Client: The target is an HTH araC/xylS-type domain-containing protein from Halioglobus sp. HI00S01, possibly just one domain of it: MPNKPYFPPASTISIRGYVVRMATITITMHDGLAGANPYTFQVRAMLAGAPNLSAVTYDRVCEALRESERSLRRRLDEEGAKFRDLLRDERRRRCLDYLFQAAHNRASSDTDAARATGFSDRRSFARWFRTEFGLPWTDRAKVMHPRGRRAA

The starting design is a 94-residue minibinder: MKLFTVESETATIYAALKDSGELQAFIFPKRPLRPRPPSRRIFERGGYRIVVEREPLYYHARATVKSVEEAIEVLAAIALIAAELLEEELEEEQ

Backbone model:
């Protein structure tokens, strides 16, 4: 089987993170979706991939996509989206992911949760958490049932 | 436009292949990058010329391809280049 220098054979190596000597690369193509919202997808993808949400600003997203601020806003508006809401969605997703993993793997802490969601300090995170979920951090266990007990 | 996500241990990469054949990829390291001046490097991999620019929070990669199959090959190469660049970042920190 010929072997390109940059691409290990897919059938040869698959490594999960806890047993690592080599890396696995996964490529997903997002094609063929009727009515797809390409600008919303790209913004969501960039937010999801950012290591630190506090550093992801609208102007930096525009620069990365090679769009002016006006142009990206228009494209997102045409798709029924706003950057502020997309950023909020990702921050919320990371918070929920942290709580889920903490419930399975380790005790949760507001310091770690703040870090995971892009806050520089616990107080700012706690204020955001209360606003976002309608309950204090000490009641976070109620958030782990996202379908059950949420107020409208 | 065709959209791609590339996941590896060191980075998450988002890419778009325009109808023109221009492939652009945004490489988000899973570790924060240190503040450094922007830089630009050219990599030759598998017959493709891949231009990579270091930005404050990510790397930006560009290449021209003729098909989706070529784009996939180039994206795999970009993922490996990202790992090399991030390894260099660690060595410079020591």
């Amino acid at each position: 089987m010929p072997n390109k220098p940059y691409f290990p054979p897919a059938s040869t190596i698959s490594i999960r993170g806890y047993v690592v000597r080599m890396a696995t690369i996964t490529i997903t193509m997002h094609d063929g979706l009727a009515g797809a919202n390409p600008y919303t997808f790209q913004v969501r993808a960039m937010l999801a991939g950012a290591p630190n949400l506090s550093a992801v600003t609208y102007d930096r997203v525009c620069e990365a996509l090679r769009e002016s601020e006006r142009s990206l806003r228009r494209r997102l508006d045409e798709e029924g989206a706003k950057f502020r809401d997309l950023l909020r969605d990702e921050r919320r997703r990371r918070c929920l992911d942290y709580l889920f993993q903490a419930a399975h793997n380790r005790a949760s802490s507001d310091t770690d949760a703040a870090r995971a969601t892009g806050f520089s300090d616990r107080r700012s995170f706690a204020r955001w958490f209360r606003t976002e979920f309608g309950l204090p951090w000490t009641d976070r266990a109620k958030v782990m049932h996202p379908r059950g007990r949420r107020a409208a | 436009m065709k959209l791609f996500t590339v996941e590896s241990e060191t980075a998450t990469i988002y890419a778009a292949l325009k109808d023109s054949g221009e492939l652009q990829a945004f490489i988000f390291p899973k570790r924060p990058l240190r503040p450094r001046p922007p830089s630009r490097r050219i990599f030759e991999r598998g017959g493709y010329r891949i231009v990579v620019e270091r930005e404050p929070l990510y790397y930006h990669a560009r290449a021209t391809v003729k098909s989706v199959e070529e784009a996939i090959e180039v994206l795999a190469a970009i993922a490996l280049i990202a790992a090399e660049l991030l390894e260099e970042e660690l060595e410079e920190e020591q």

How does it sit?

Consultant: Every structure and outcome here is a computer prediction, not a measurement. The binder's first strand pairs with a target strand, its Leu3, Thr5 and Glu7 making backbone hydrogen bonds to target His30, Thr28 and Thr26. The binder's helix covers target Ile25, Ile27 and Met29, while its sheet meets the helices carrying Met46 and Ala64. The best design so far serves as the template for each candidate.

Client: What does Leu57→Ile do? That binder loop residue rests on target Ala55.

Consultant: Predicted binding stays about the same. The candidate has no reliable pose, so its contacts offer no explanation.

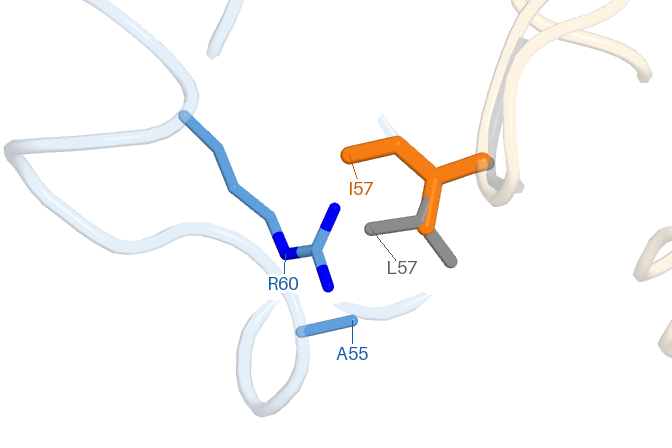
Leu57→Ile overlaid on the earlier pose near target Ala55 and Arg60, with the old side chain gray, the new one orange and target residues blue. Only one of the repeated predictions is pictured each time, with dashes for its possible hydrogen bonds; the description keeps to bonds found in a majority of the models.

Client: And Glu9→Gln, in a binder loop grazing target Met22, Ala23 and Thr24?

Consultant: It is predicted to be tolerated. The pose shifts and the glutamine only brushes Thr24, so the charge probably matters little here.

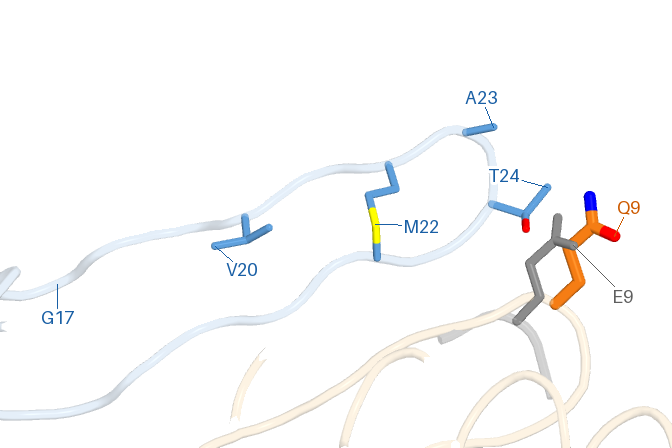
Glu9→Gln beside target Met22, Ala23 and Thr24.

Client: Leu80, on the binder's helix, lies against target Tyr6 and Ile25. What about Leu80→Glu?

Consultant: The prediction hardly moves. Glutamate leans on target Val20 instead. Binder Glu53 gains a salt bridge to target Arg66 and binder Tyr58 reaches Ala64, while binder Leu3 leaves Pro38. These changes may offset one another.

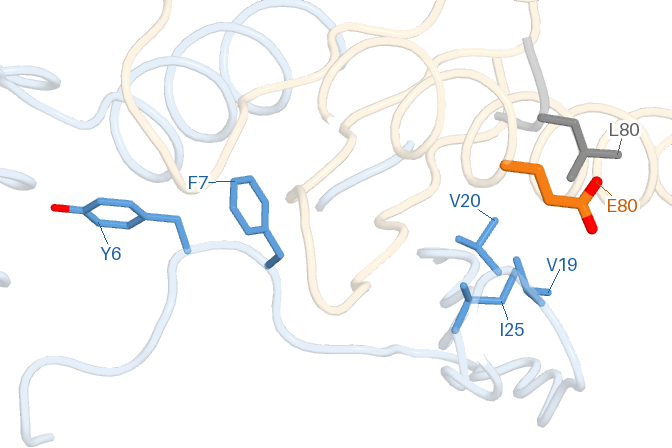
Leu80→Glu with target Tyr6, Val20 and Ile25.

Client: Ala77→Ser, where the same helix just skims target Tyr6?

Consultant: This is an equally good predicted binder. Serine makes no lasting contact, and new packing of binder Tyr14 on target Phe7 and binder Ile72 on target Ile15 brings no evident benefit.

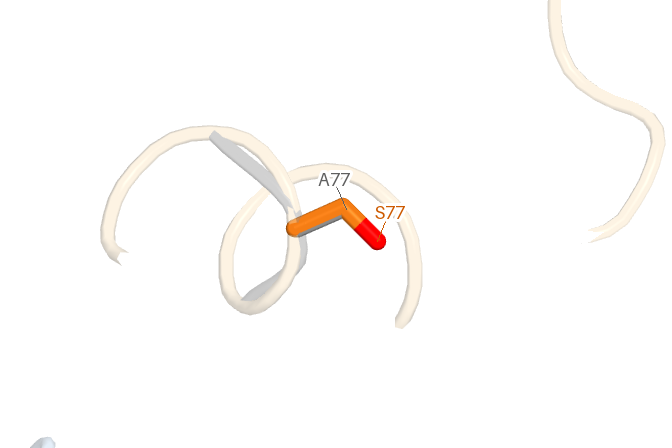
Ala77→Ser, with the old binder overlaid on the new pose and no target residue near enough to draw.

Client: Glu73→Val? That helix residue has no consistent contact with the target.

Consultant: It is predicted to be neutral. Valine makes no consistent contact either, so its hydrophobic surface presumably goes unused.

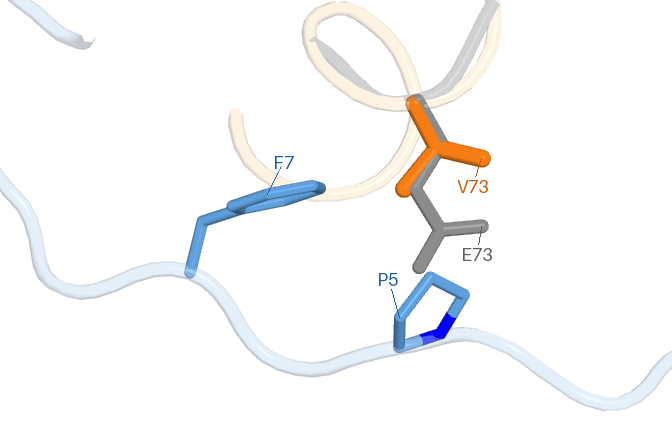
Glu73→Val near target Pro5 and Phe7, with the old binder overlaid on the new pose.

Client: Arg45→Glu reverses a charge on the binder's fourth strand, where arginine lies against target Tyr6.

Consultant: Predicted binding is essentially unchanged. The pose is too uncertain to say what glutamate touches.

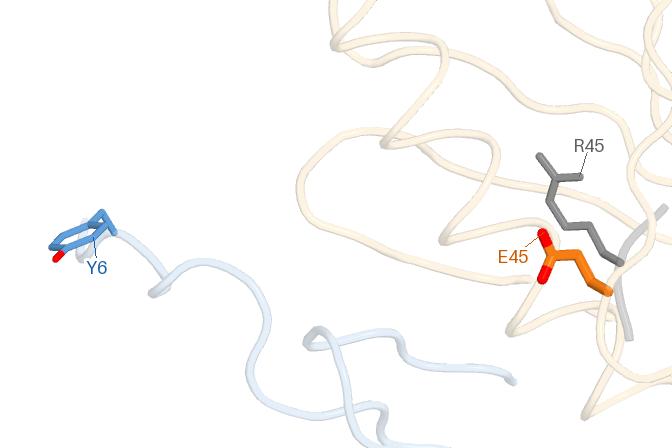
Arg45→Glu beside target Tyr6.

Client: How about Thr12→Leu, at a second-strand position with no stable target contact?

Consultant: The mutation is predicted to be tolerated. Leucine finds no partner, which may explain why, although binder Tyr58 settles on target Ala64.

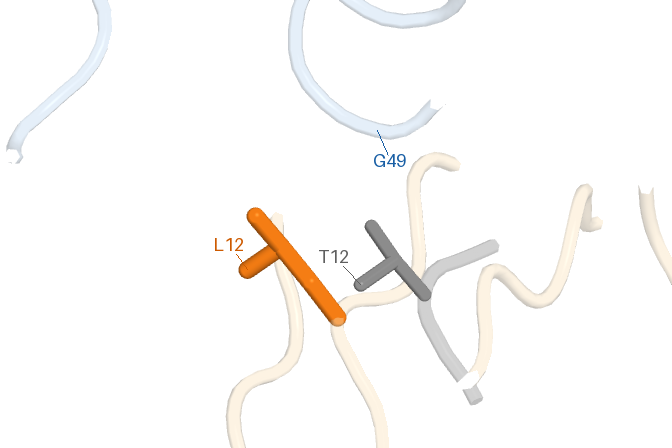
Thr12→Leu near target Gly49.

Client: Binder Leu3 bonds to target His30 through its backbone and nestles against His30, Pro38 and Phe41. What happens with Leu3→Val?

Consultant: It is predicted to strengthen binding, and this candidate becomes the template. Valine keeps all those contacts, while binder Ala16 meets target Gln42 and binder Glu53 forms a salt bridge with Arg66. A shorter, beta-branched side chain suits a strand and may let the sheet seat more snugly.

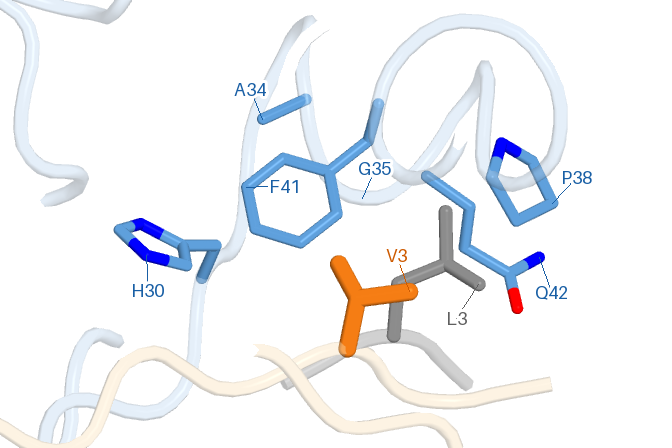
Leu3→Val among target His30, Pro38, Phe41 and Gln42.

Client: Phe28→Tyr? That ring on the binder's third strand covers target Met46 and Gly49.

Consultant: It is neither a better nor a poorer predicted binder. Tyrosine keeps Gly49 but loses Met46, and binder Arg62 comes against target Arg66. The hydroxyl seems to add nothing.

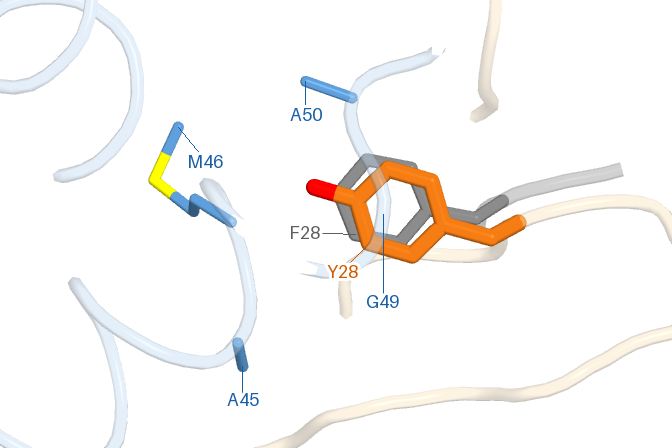
Phe28→Tyr with target Ala45, Met46 and Gly49.

Client: On the same strand, Phe26 touches target Ala64 and Leu65. What of Phe26→His?

Consultant: That gives a far better predicted binder, which takes over as the template. Histidine lies on target Met46 and hydrogen-bonds to the backbone of Ala64. Binder His60 now contacts target Arg66, and binder Arg62 no longer sits close to that like charge. Histidine probably suits the site because it keeps a flat ring for packing while satisfying a backbone polar group, which phenylalanine cannot do.

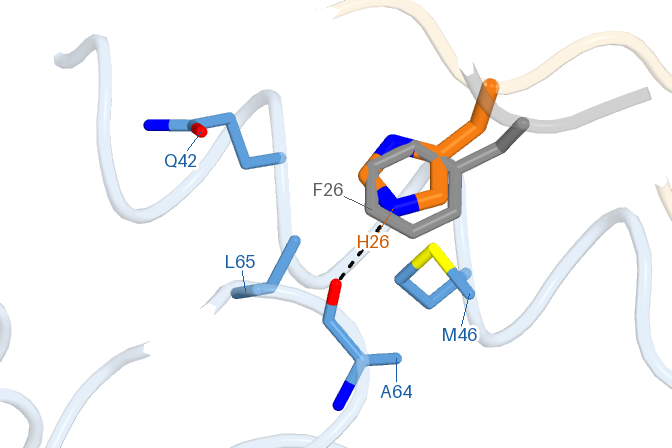
Phe26→His with target Met46, Ala64 and Leu65.

Client: What about Val3→Tyr, where the binder's valine fits against target His30, Pro38 and Phe41?

Consultant: It is predicted to weaken binding severely. No dependable pose emerges, but a plausible inference is that the ring is too bulky for this niche and disrupts the strand pairing.

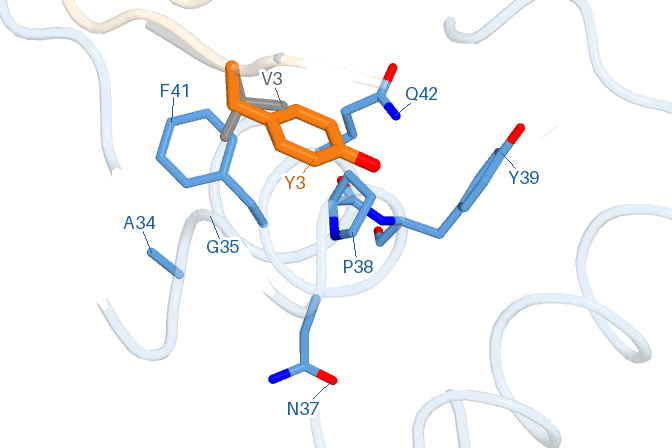
Val3→Tyr overlaid on the earlier pose, near target Gly35, Pro38 and Phe41.

Client: And Val3→Glu, replacing the same valine in that niche?

Consultant: This is predicted to be very damaging, again with an uncertain pose. Burying a carboxylate against proline and phenylalanine would be costly. Together, the variants suggest the site favors something both compact and nonpolar.

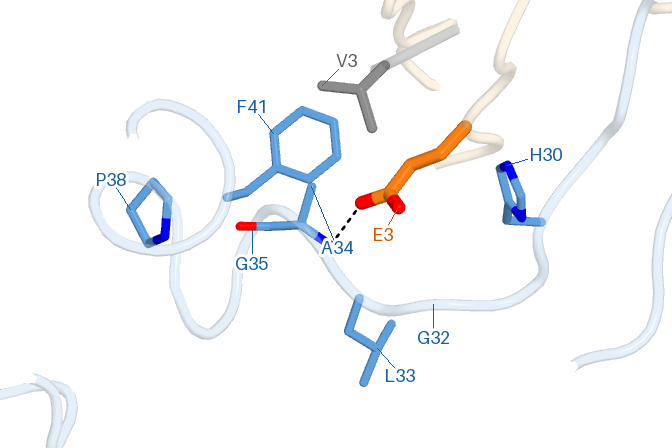
Val3→Glu near target His30, Pro38 and Phe41.

Client: In the current template, binder Leu57 rests on target Pro51. What does Leu57→Asp do?

Consultant: It is predicted to be advantageous and is carried into the template. Aspartate still touches Pro51, and binder Gln24 gains a hydrogen bond to the backbone of target Leu65. Aspartate may favor a loop shape that settles the neighboring sheet, which the earlier, leucine-like isoleucine might not, but the local contact alone doesn't explain the gain.

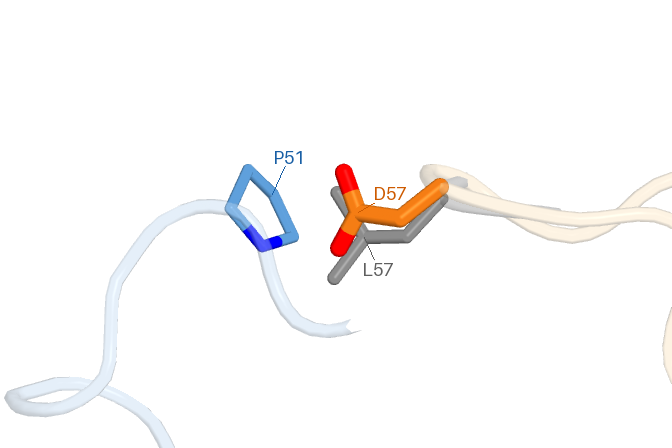
Leu57→Asp beside target Pro51.

Client: Then Gln24→Leu, at the third-strand residue bonded to target Leu65's backbone?

Consultant: The candidate is a poorer predicted binder. Leucine touches Leu65 but cannot make the hydrogen bond, and binder Val68 loses target Met29. Nonpolar contact seems an inadequate substitute for that bond.

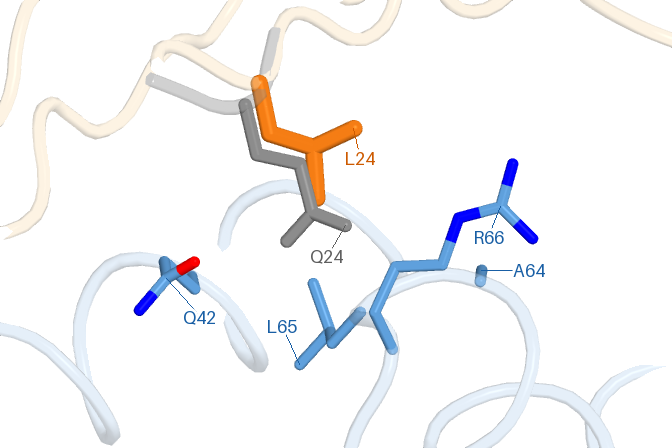
Gln24→Leu with target Ala64, Leu65 and Arg66.

Client: Tyr58, on the binder's sixth strand, leans on target Met46. How does Tyr58→Thr fare?

Consultant: It is predicted to weaken binding. Threonine makes no lasting contact, and binder Gln24 and His26 both lose their bonds to the target backbone. The large ring probably braces this part of the interface.

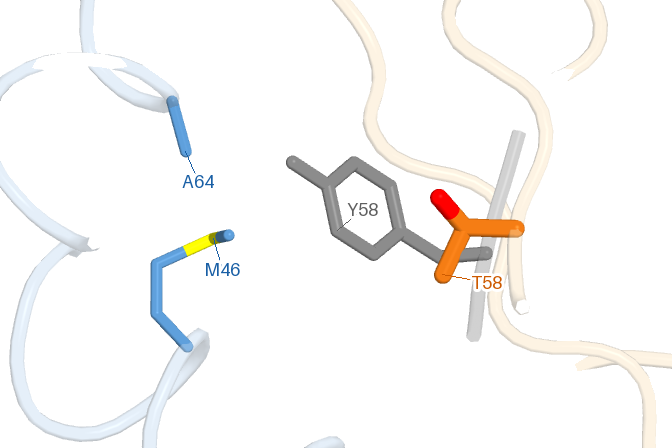
Tyr58→Thr near target Met46 and Ala64.

Client: Glu84→Phe, where the binder's helix only grazes target Arg21?

Consultant: Predicted binding is about level. The ring finds target Pro5, but the pose shifts, and binder Ile72, Ala76 and Leu80 lose target Ile15, Tyr18 and Val20, respectively. The new contact may merely replace the old ones.

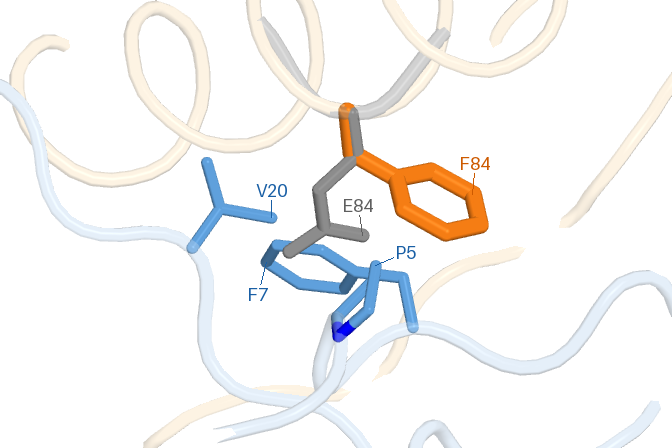
Glu84→Phe near target Pro5, Phe7 and Val20, with the old binder overlaid on the new pose.

Client: And Glu7→Pro? That binder residue pairs with target Thr26 through its backbone.

Consultant: It is predicted to be tolerated. Proline, which lacks a backbone NH, loses the bond and only brushes Thr26. Binder Lys18 gains a salt bridge to target Glu67, and binder Tyr58 moves from Met46 to Ala64. Either this end of the pairing is dispensable or the new contacts compensate.

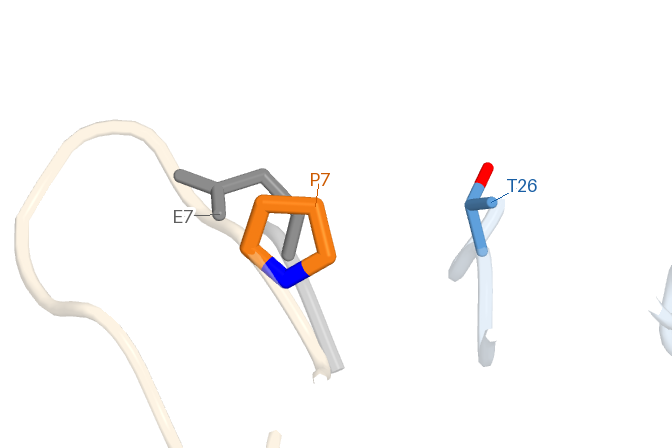
Glu7→Pro beside target Thr26.

Client: Which design comes out best overall?

Consultant: The template carrying Leu3→Val, Phe26→His and Leu57→Asp. It is a far better predicted binder than the start, with a confidently modelled interface: MKVFTVESETATIYAALKDSGELQAHIFPKRPLRPRPPSRRIFERGGYRIVVEREPDYYHARATVKSVEEAIEVLAAIALIAAELLEEELEEEQ

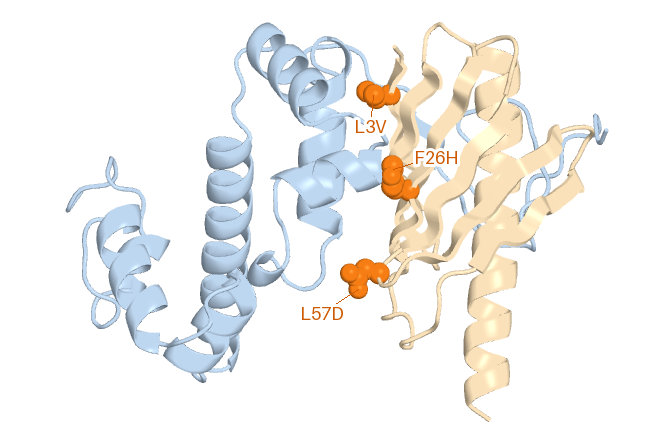
The final complex, with the target pale blue, the binder pale orange and the side chains that differ from the start as orange spheres.

Client: So what does this target want from a binder?

Consultant: The predictions favor a strand paired with target Thr28 and His30, with a compact nonpolar side chain at binder position 3 against Pro38 and Phe41. Valine does best there, while a bulky ring or a negative charge is to be avoided.

Around target Met46, Ala64 and Leu65, they favor ring packing combined with hydrogen bonds to the backbone: histidine at binder position 26 and glutamine at 24, supported by tyrosine at 58, with aspartate in the loop at 57. Avoid purely nonpolar residues at 24 and 26, and avoid shrinking 58.

The best design also pairs binder Glu53 with target Arg66 and lays its helix over target Ile25, Ile27 and Met29, though no candidate isolates their value. Adding hydrophobic side chains at peripheral binder positions 12, 73 or 84 brings no predicted gain.